# Side-chain choices in an antibody against bis(5'-nucleosyl)-tetraphosphatase

The target, bis(5'-nucleosyl)-tetraphosphatase [asymmetrical]: MPTEKSVGAIIYNRGKYLLLHYPQGHWGFPKGHIEKGETHMQTLRREVEEETGLVDLFQVKGFKEVIHYFFRKQGKIVYKEVTYYLFENNETKVTLSDEHDGFDWLPFHEAMARLTFQNAKEVLRKANAFIEESKKV

The starting antibody Fv: VH: EVQLVQSGAEVKKPGASVKVSCKASGYTFTSYDMHWVRQAPGQGLEWIGGIIVPYGKPIYRRKFQGRVTMTADTSTSTVYMELSSLRSEDTAVYYCARAKDGTFDYWGQGTLVTVSS VL: DVQVTQSPSSLSASVGDRVTITCRSSQSLTDDDGNNRLSWYLHKPGKAPQLLIYEGSNLYSGVPDRFSGSGSGTDFTLTISSLQPEDFATYYCMQNKVMPRTFGQGTKVEIK

Co-folded model of the target and the binder:
Amino acid sequence: MPTEKSVGAIIYNRGKYLLLHYPQGHWGFPKGHIEKGETHMQTLRREVEEETGLVDLFQVKGFKEVIHYFFRKQGKIVYKEVTYYLFENNETKVTLSDEHDGFDWLPFHEAMARLTFQNAKEVLRKANAFIEESKKV
Amino acid sequence: EVQLVQSGAEVKKPGASVKVSCKASGYTFTSYDMHWVRQAPGQGLEWIGGIIVPYGKPIYRRKFQGRVTMTADTSTSTVYMELSSLRSEDTAVYYCARAKDGTFDYWGQGTLVTVSS
Amino acid sequence: DVQVTQSPSSLSASVGDRVTITCRSSQSLTDDDGNNRLSWYLHKPGKAPQLLIYEGSNLYSGVPDRFSGSGSGTDFTLTISSLQPEDFATYYCMQNKVMPRTFGQGTKVEIK
Repeated sequence: MPTEKSVGAIIYNRGKYLLLHYPQGHWGFPKGHIEKGETHMQTLRREVEEETGLVDLFQVKGFKEVIHYFFRKQGKIVYKEVTYYLFENNETKVTLSDEHDGFDWLPFHEAMARLTFQNAKEVLRKANAFIEESKKV
Repeated sequence: EVQLVQSGAEVKKPGASVKVSCKASGYTFTSYDMHWVRQAPGQGLEWIGGIIVPYGKPIYRRKFQGRVTMTADTSTSTVYMELSSLRSEDTAVYYCARAKDGTFDYWGQGTLVTVSS
Repeated sequence: DVQVTQSPSSLSASVGDRVTITCRSSQSLTDDDGNNRLSWYLHKPGKAPQLLIYEGSNLYSGVPDRFSGSGSGTDFTLTISSLQPEDFATYYCMQNKVMPRTFGQGTKVEIK
């Protein structure tokens, strides 16, 4: 069974999360396929810069969430794995690639309402809980 | 029975503006985005832009950026497209279209906008 | 901009004929989740366009099953298995993978 692996970035700045709007009609996080020879961090920095123009990303260490699902591609069932990492950044100016037609920076509860898919909501909930727990240190 | 009913035909001079309305019924207005597509005489279909209805966020094709404004009025279930600084090449039939997962499943009847001196 | 090019630009056919129309994209229309971001529309003069096929091959609700879509990546096909009198129209493909959304130039299907 074919397997596809992608990485996604949850990007946090001063109480707000970056969400992207896709021409497909949904809200989600930046993500992309891992290319041959790339580490997850190489993929994420490349994809986030390409999609948003953001480059000053500081990884929040210790956060990693994996989601899995199946989809059909050219008549075959494909196993998809997306690994999400959490980042803070220093600026909010976004320059979208042609793959996206909108973006917003939203506080947690508004971002939860805006996200289209339940698996993305669950990842955001875990990321927000992780940020809140790390502030107790 | 989803229906999109557009305002009537318009005749304008170059440099003027036009505002076309699209009133939606038969569905939950805020659950779907609305887009605008035009067809000039003898030409194919051209996407102009859209609006993410629940949030009032427009998405414009770059070539119309600065000349087009799209708005939504949720109290009347109506979207509007205003095109300013009209040129003769803006003569077209303008359609509103409801987007479901990024594809256009219901369309308005069309509004002919004629720009002539 | 992603170009989508239809072939043929026009064709003549008789009722009962099998008709195929192709749409070729300058880049792959398969998204990261494996969905083909290509749709097909029917347009008659004086009427609103109508959605036939979405995501490359999914028949839109209420569309007769003589219509089918196939293909992936850069090459897509709309097939009408047995042409009916109401099927004489202009057909358009559209891609919605990248901005801006773009339509093919259209294929006019005329009665022979």

Heavy- and light-chain residues carry the prefixes H: and L:, and target residues have none. Numbering is sequential along each chain.

The site is largely made of strands, with a loop at Pro23 and Gln24 and a helix bearing Arg114. At the start, CDR-H2 lies against His21, Trp27, Asp101, Asp104 and Arg114. CDR-H3 and CDR-L3 hydrogen-bond to the loop, while CDR-L1 reaches Lys31, His33, Tyr69 and Lys80.

Every structure and outcome here is a computational prediction, not an experimental observation. Each variant is compared with the template, the best design up to that point.

## H:Tyr55Glu

What happens when this CDR-H2 tyrosine becomes glutamate? The variant ranks lower. H:Tyr55 rests against Arg114, so an acid might seem a natural partner, but the variant has no reliably modelled pose. A possible charge pair is apparently not enough, and the tyrosine stays.

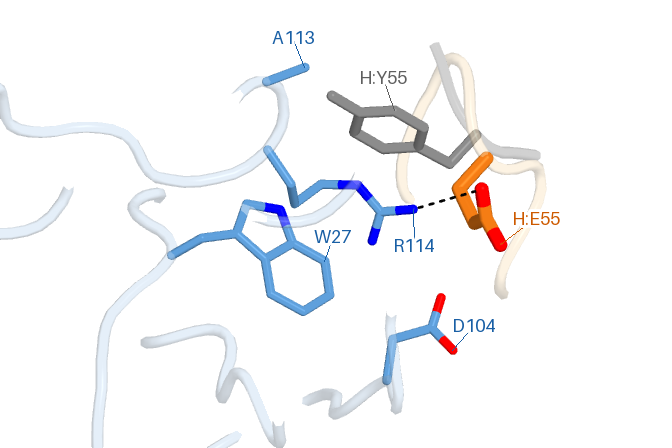
H:Tyr55Glu near Trp27, Asp104 and Arg114, with the old side chain gray, the new one orange and target residues blue. In every panel, a dashed line is a polar contact in that particular model; the discussion ignores those that don't recur across predictions.

## H:Tyr55Phe

And if the same tyrosine becomes phenylalanine? This ranks far lower. Only the hydroxyl is removed, leaving a ring that could in principle still meet Arg114, yet the antibody's placement becomes uncertain. The contacts do not explain so large a drop.

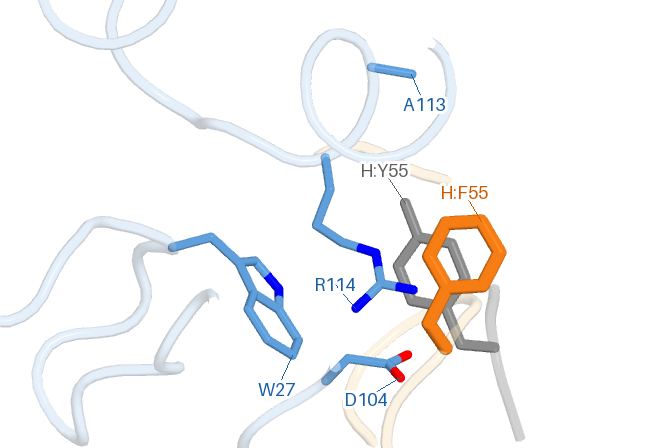
H:Tyr55Phe with Trp27, Asp104, Ala113 and Arg114.

## L:Asp33Glu

How does glutamate compare with aspartate in CDR-L1? It ranks lower. L:Asp33 forms a salt bridge with Lys31 and both touches and hydrogen-bonds to Tyr69. Glutamate keeps the charge but adds a methylene, which may carry the carboxylate past those partners. With no dependable pose for the variant, that remains an inference.

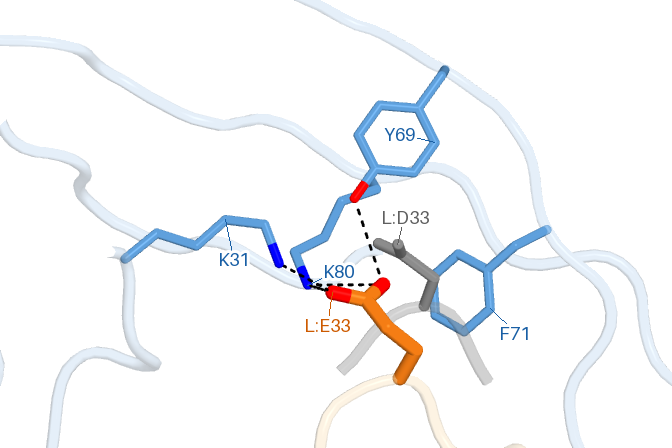
L:Asp33Glu among Lys31, Tyr69, Phe71 and Lys80.

## H:Gly102Asn

What does asparagine do in place of this CDR-H3 glycine? The design ranks far lower, so the starting antibody remains the template. H:Gly102 makes a main-chain hydrogen bond to the backbone of Gln24, whereas the variant cannot be placed with confidence. Glycine permits close approaches and unusual backbone angles, and asparagine may interfere with either.

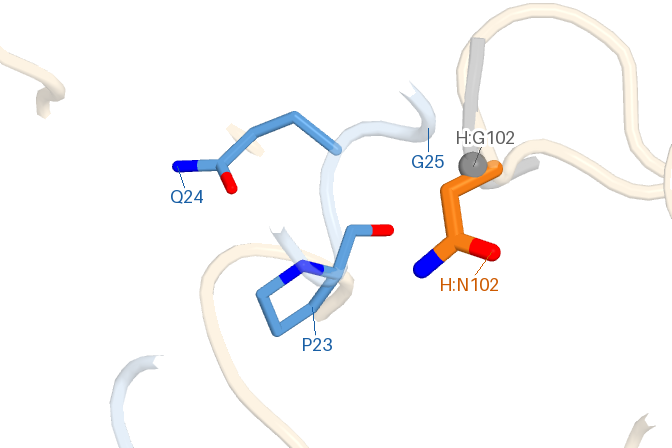
H:Gly102Asn laid onto the template's pose, beside Pro23, Gln24 and Gly25.

## L:Met99Arg

Suppose a CDR-L3 methionine becomes arginine: what follows? The variant ranks far higher and becomes the template. Methionine lies against Asp98 and Asp101, with a backbone hydrogen bond to the former. Arginine keeps the contact with Asp101 and adds a salt bridge to it, plausibly a better match for an acidic surface.

The whole pose also shifts. H:Asp33 now touches and hydrogen-bonds to His21, and H:Ile52 reaches Asp101. In exchange, H:Tyr55 leaves Arg114, H:Lys57 loses its salt bridge to Asp104, and H:Gly102 loses its bond to Gln24. The gain may reflect this rearrangement as well as the new charge pair.

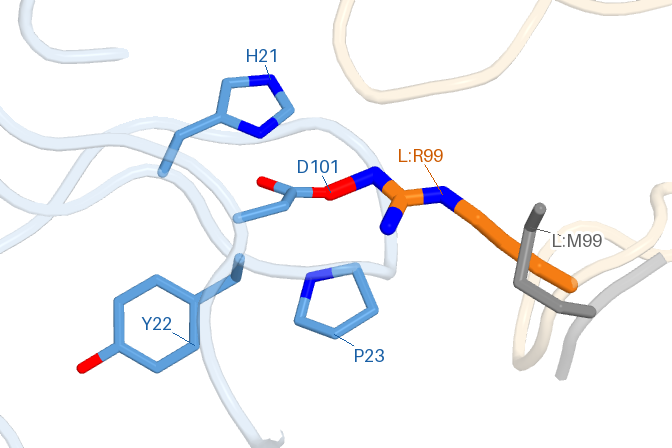
L:Met99Arg near His21, Pro23 and Asp101, with the old binder laid onto the new pose.

## L:Asp31Ile

How does isoleucine fare in place of this CDR-L1 aspartate? It ranks lower. The aspartate only grazes Gln24, while isoleucine settles against it, and H:Tyr55 gains contact with Trp27. However, three nearby hydrogen bonds disappear: L:Asp32 to Lys80, L:Asp33 to Tyr69 and L:Arg37 to His26. The added packing seems too little to repay the disturbance to the loop.

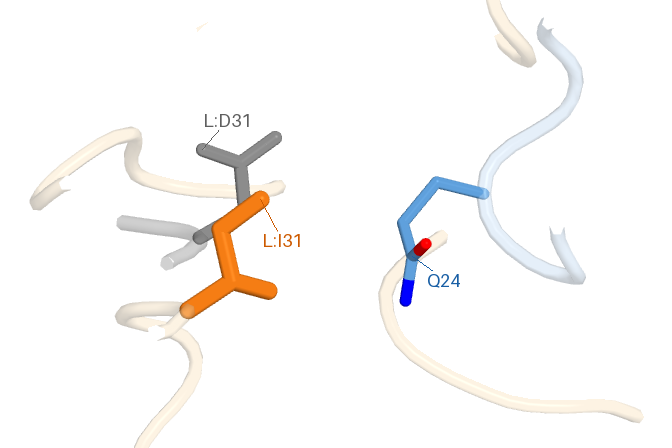
L:Asp31Ile beside Gln24.

## H:Ile52Leu + L:Arg101Gln

What comes of pairing leucine in CDR-H2 with glutamine in CDR-L3? Together they rank far lower, and no trustworthy pose emerges. In the template, H:Ile52 fits against His21, Trp27 and Asp101, and L:Arg101 hydrogen-bonds to the backbone of Pro23 and Gln24. Leucine branches at a different carbon, and glutamine is shorter than arginine and uncharged. Either could be costly, but their effects cannot be separated here.

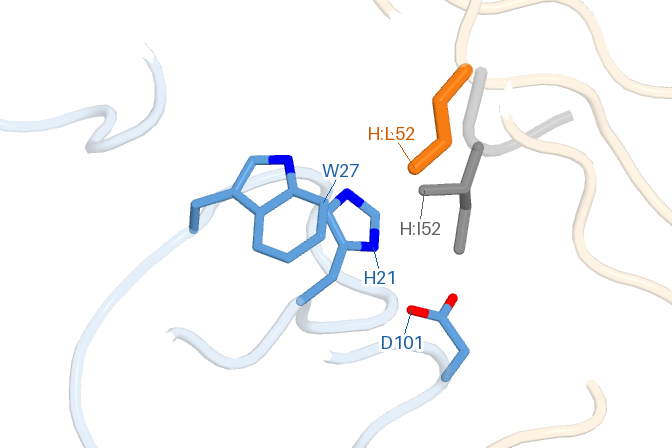
H:Ile52Leu with His21, Trp27 and Asp101.

## H:Gly102Ser

What about serine at the CDR-H3 glycine? The result ranks lower. In the current pose, glycine only skims Gln24 and Gly25, and serine adds a hydrogen bond to the Gln24 backbone. Other contacts are traded: the backbone of H:Asp101 bonds to that of Gly25, and H:Lys100 replaces H:Asp101 against Thr116, while L:Asp32 loses its packing with His33 and L:Arg37 its bond to His26.

Since both serine and asparagine fall short, this loop probably sits best with no side chain here. A new hydrogen bond has to be weighed against what moves to accommodate it.

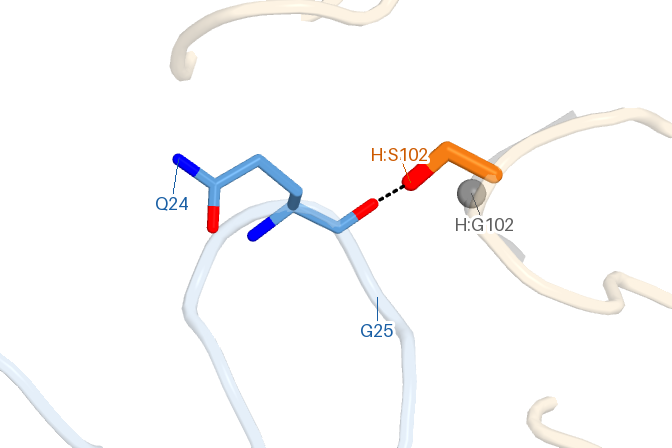
H:Gly102Ser next to Gln24 and Gly25.

## L:Arg37Tyr + L:Lys97Asn

What if two basic light-chain residues become tyrosine and asparagine? The pair ranks higher, and both substitutions enter the template. L:Arg37 touches Gln24 and hydrogen-bonds to His26, whereas the tyrosine lies against both. L:Asn97 retains the lysine's backbone hydrogen bond to Gln24 and adds one through its side chain, as amides readily do with each other.

Nearby, L:Asp32 gains a salt bridge with Lys73 and L:Asp33 one with Lys80. These gains appear to outweigh the approach of L:Asp32 to the like-charged Glu4 and some lost packing between L:Arg99 and Asp101. Neither substitution can take the credit alone.

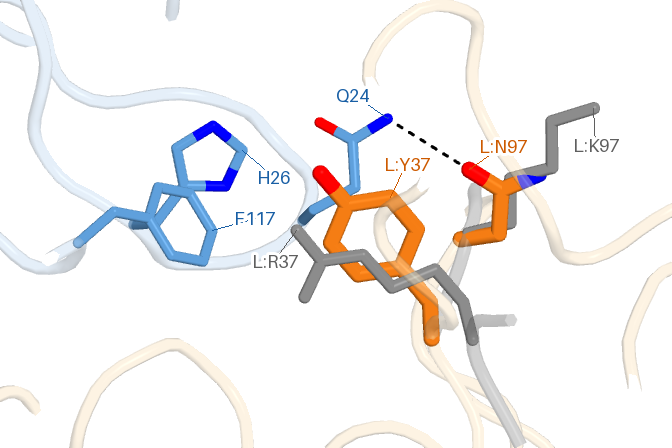
L:Arg37Tyr + L:Lys97Asn with Gln24, His26 and Phe117.

## H:Tyr55Leu

Where does leucine at H:55 place the design? It ranks higher, giving a new template. By now the tyrosine lies along Asp101, Gly102 and Phe103. Leucine keeps the latter two contacts and reaches Trp27 and Asp104, while H:Lys57 gains a hydrogen bond to the Asp101 backbone and H:Ile59 packs against that residue.

A compact hydrophobic side chain plausibly fits better beside Trp27. Glutamate and phenylalanine were tested before the pose shifted, so their surroundings differ from leucine's.

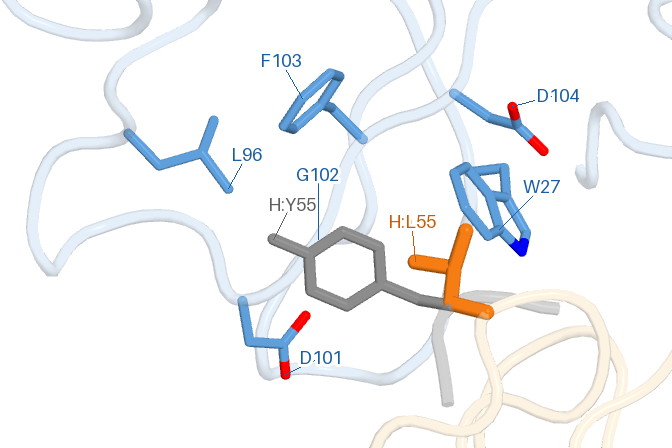
H:Tyr55Leu among Trp27, Asp101, Gly102, Phe103 and Asp104.

## L:Thr30Val + L:Arg101Glu

How do valine in CDR-L1 and a charge reversal in CDR-L3 combine? This variant ranks lower. L:Thr30 has only a glancing contact with Arg72, but L:Arg101 hydrogen-bonds to the backbone of Pro23 and Gln24. Neither replacement engages the target consistently, although some contacts form elsewhere. Glutamate cannot donate hydrogen bonds to backbone carbonyls, which makes it the likelier cause, though it is not tested alone.

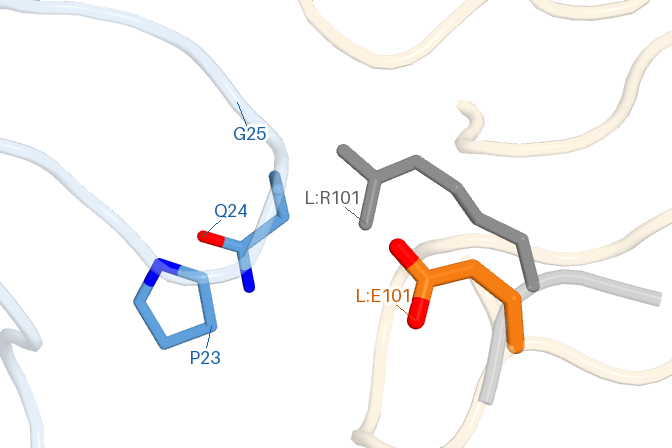
L:Arg101Glu beside Pro23, Gln24 and Gly25.

## L:Asn96Met

What is the effect of exchanging this CDR-L3 asparagine for methionine? The exchange ranks lower. Asparagine hydrogen-bonds to the Gln24 backbone, while methionine merely brushes Pro23 and Gln24. L:Arg101 also loses its bond to Gln24, and a new one between L:Asp33 and Tyr69 does not appear to compensate. This stretch of target backbone seems to need a short polar partner.

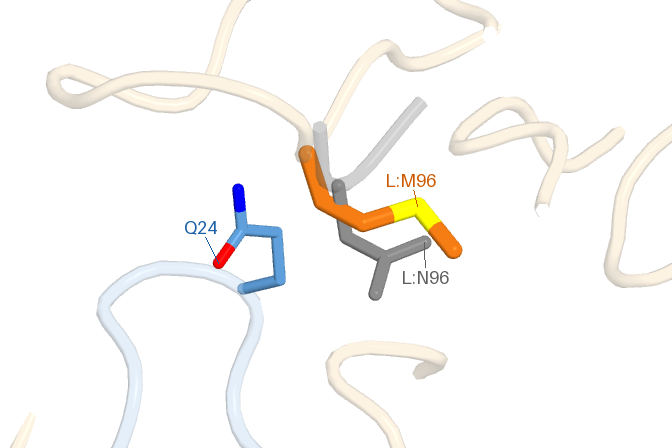
L:Asn96Met next to Gln24.

## L:Asp31Tyr

How does tyrosine do at L:31? It ranks about level with the template, which keeps its aspartate. That aspartate scarcely reaches Phe71, whereas the ring lies against Tyr22 and Gln24. L:Tyr37 trades packing for a hydrogen bond at His26, and L:Asp33 loses its salt bridges to Lys31 and Lys80. As with isoleucine, new packing comes at the expense of neighboring polar contacts, and here the two seem to cancel.

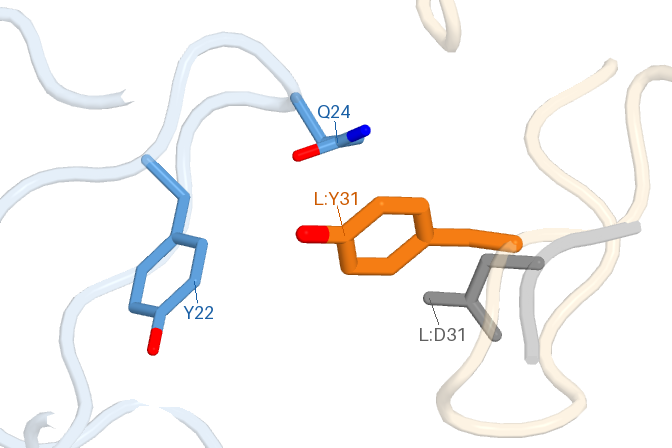
L:Asp31Tyr with Tyr22 and Gln24.

## L:Arg99Gly

What happens with glycine at L:99? The design ranks lower. Arginine touches Asp101 and forms a salt bridge with it, while glycine makes no lasting contact with the target. This supports the inference that the arginine side chain itself contributes to predicted binding.

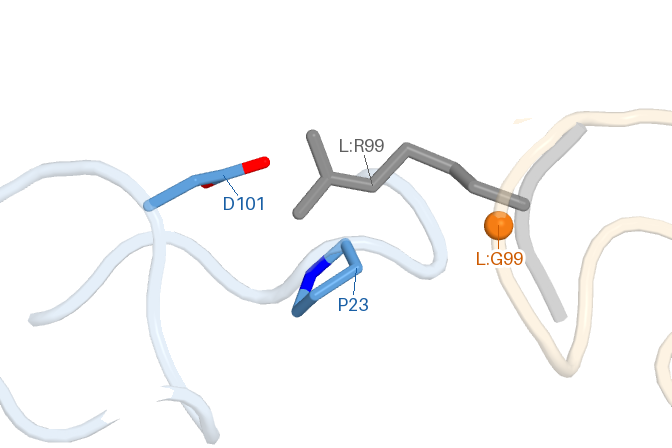
L:Arg99Gly near Pro23 and Asp101.

## H:Lys57Glu

And if this CDR-H2 lysine becomes glutamate? The reversal ranks lower. Lysine donates a hydrogen bond to the Asp101 backbone, which glutamate cannot do, and the acid finds no stable partner. Its negative charge may also be unwelcome near Asp101 and Asp104.

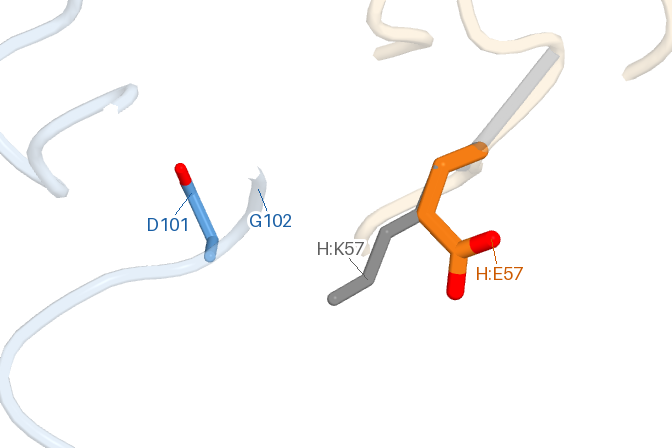
H:Lys57Glu beside Asp101 and Gly102.

## H:Ser31Asp

What does aspartate do in place of this CDR-H1 serine? It ranks higher and is kept. Serine hardly reaches Ala113 in the helix, while aspartate rests against it. The neighboring Arg114 may favor a negative charge, but no salt bridge is modelled, so the contacts offer only a partial explanation.

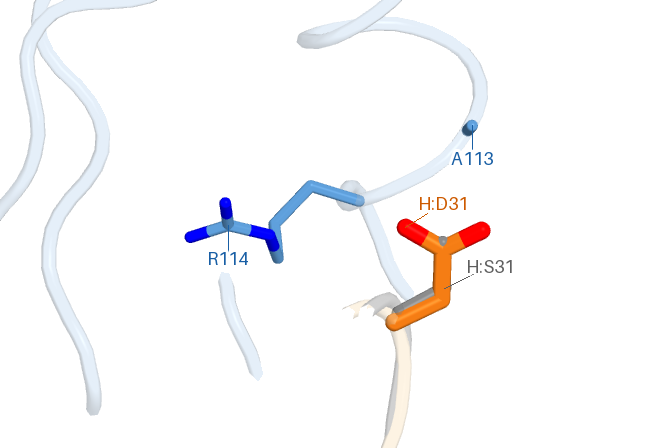
H:Ser31Asp with Ala113 and Arg114.

## The resulting design and the target's preferences

The best design overall: VH: EVQLVQSGAEVKKPGASVKVSCKASGYTFTDYDMHWVRQAPGQGLEWIGGIIVPLGKPIYRRKFQGRVTMTADTSTSTVYMELSSLRSEDTAVYYCARAKDGTFDYWGQGTLVTVSS VL: DVQVTQSPSSLSASVGDRVTITCRSSQSLTDDDGNNYLSWYLHKPGKAPQLLIYEGSNLYSGVPDRFSGSGSGTDFTLTISSLQPEDFATYYCMQNNVRPRTFGQGTKVEIK

It carries H:Ser31Asp + H:Tyr55Leu + L:Arg37Tyr + L:Lys97Asn + L:Met99Arg. It ranks far higher than the start, and its interface is predicted with confidence.

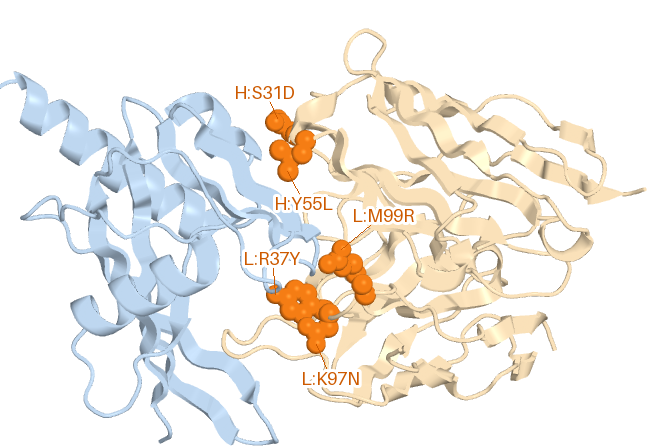
The whole final complex, with the target pale blue, the binder pale orange and side chains that differ from the start as orange spheres.

What, then, does this target want? The predictions favor hydrogen-bond donors with positive charge around Asp101: arginine at L:99 for its carboxylate and lysine at H:57 for its backbone. At Pro23 and Gln24 they favor polar partners, namely asparagine at L:96 and, on the evidence of paired substitutions, asparagine at L:97 and arginine at L:101, with tyrosine at L:37 covering Gln24 and His26.

Around His21 and Trp27, the preferred design uses branched hydrophobic side chains: leucine at H:55 and isoleucine at H:52, the latter changed only in a pair. Aspartate suits L:33, facing Lys31 and Lys80, and H:31, beside the helix.

The predictions argue against adding a side chain at H:102, lengthening the acid at L:33, or removing donors aimed at the target's backbone. Extra bulk at L:31 brings no advantage, apparently because it costs CDR-L1 polar contacts it already makes.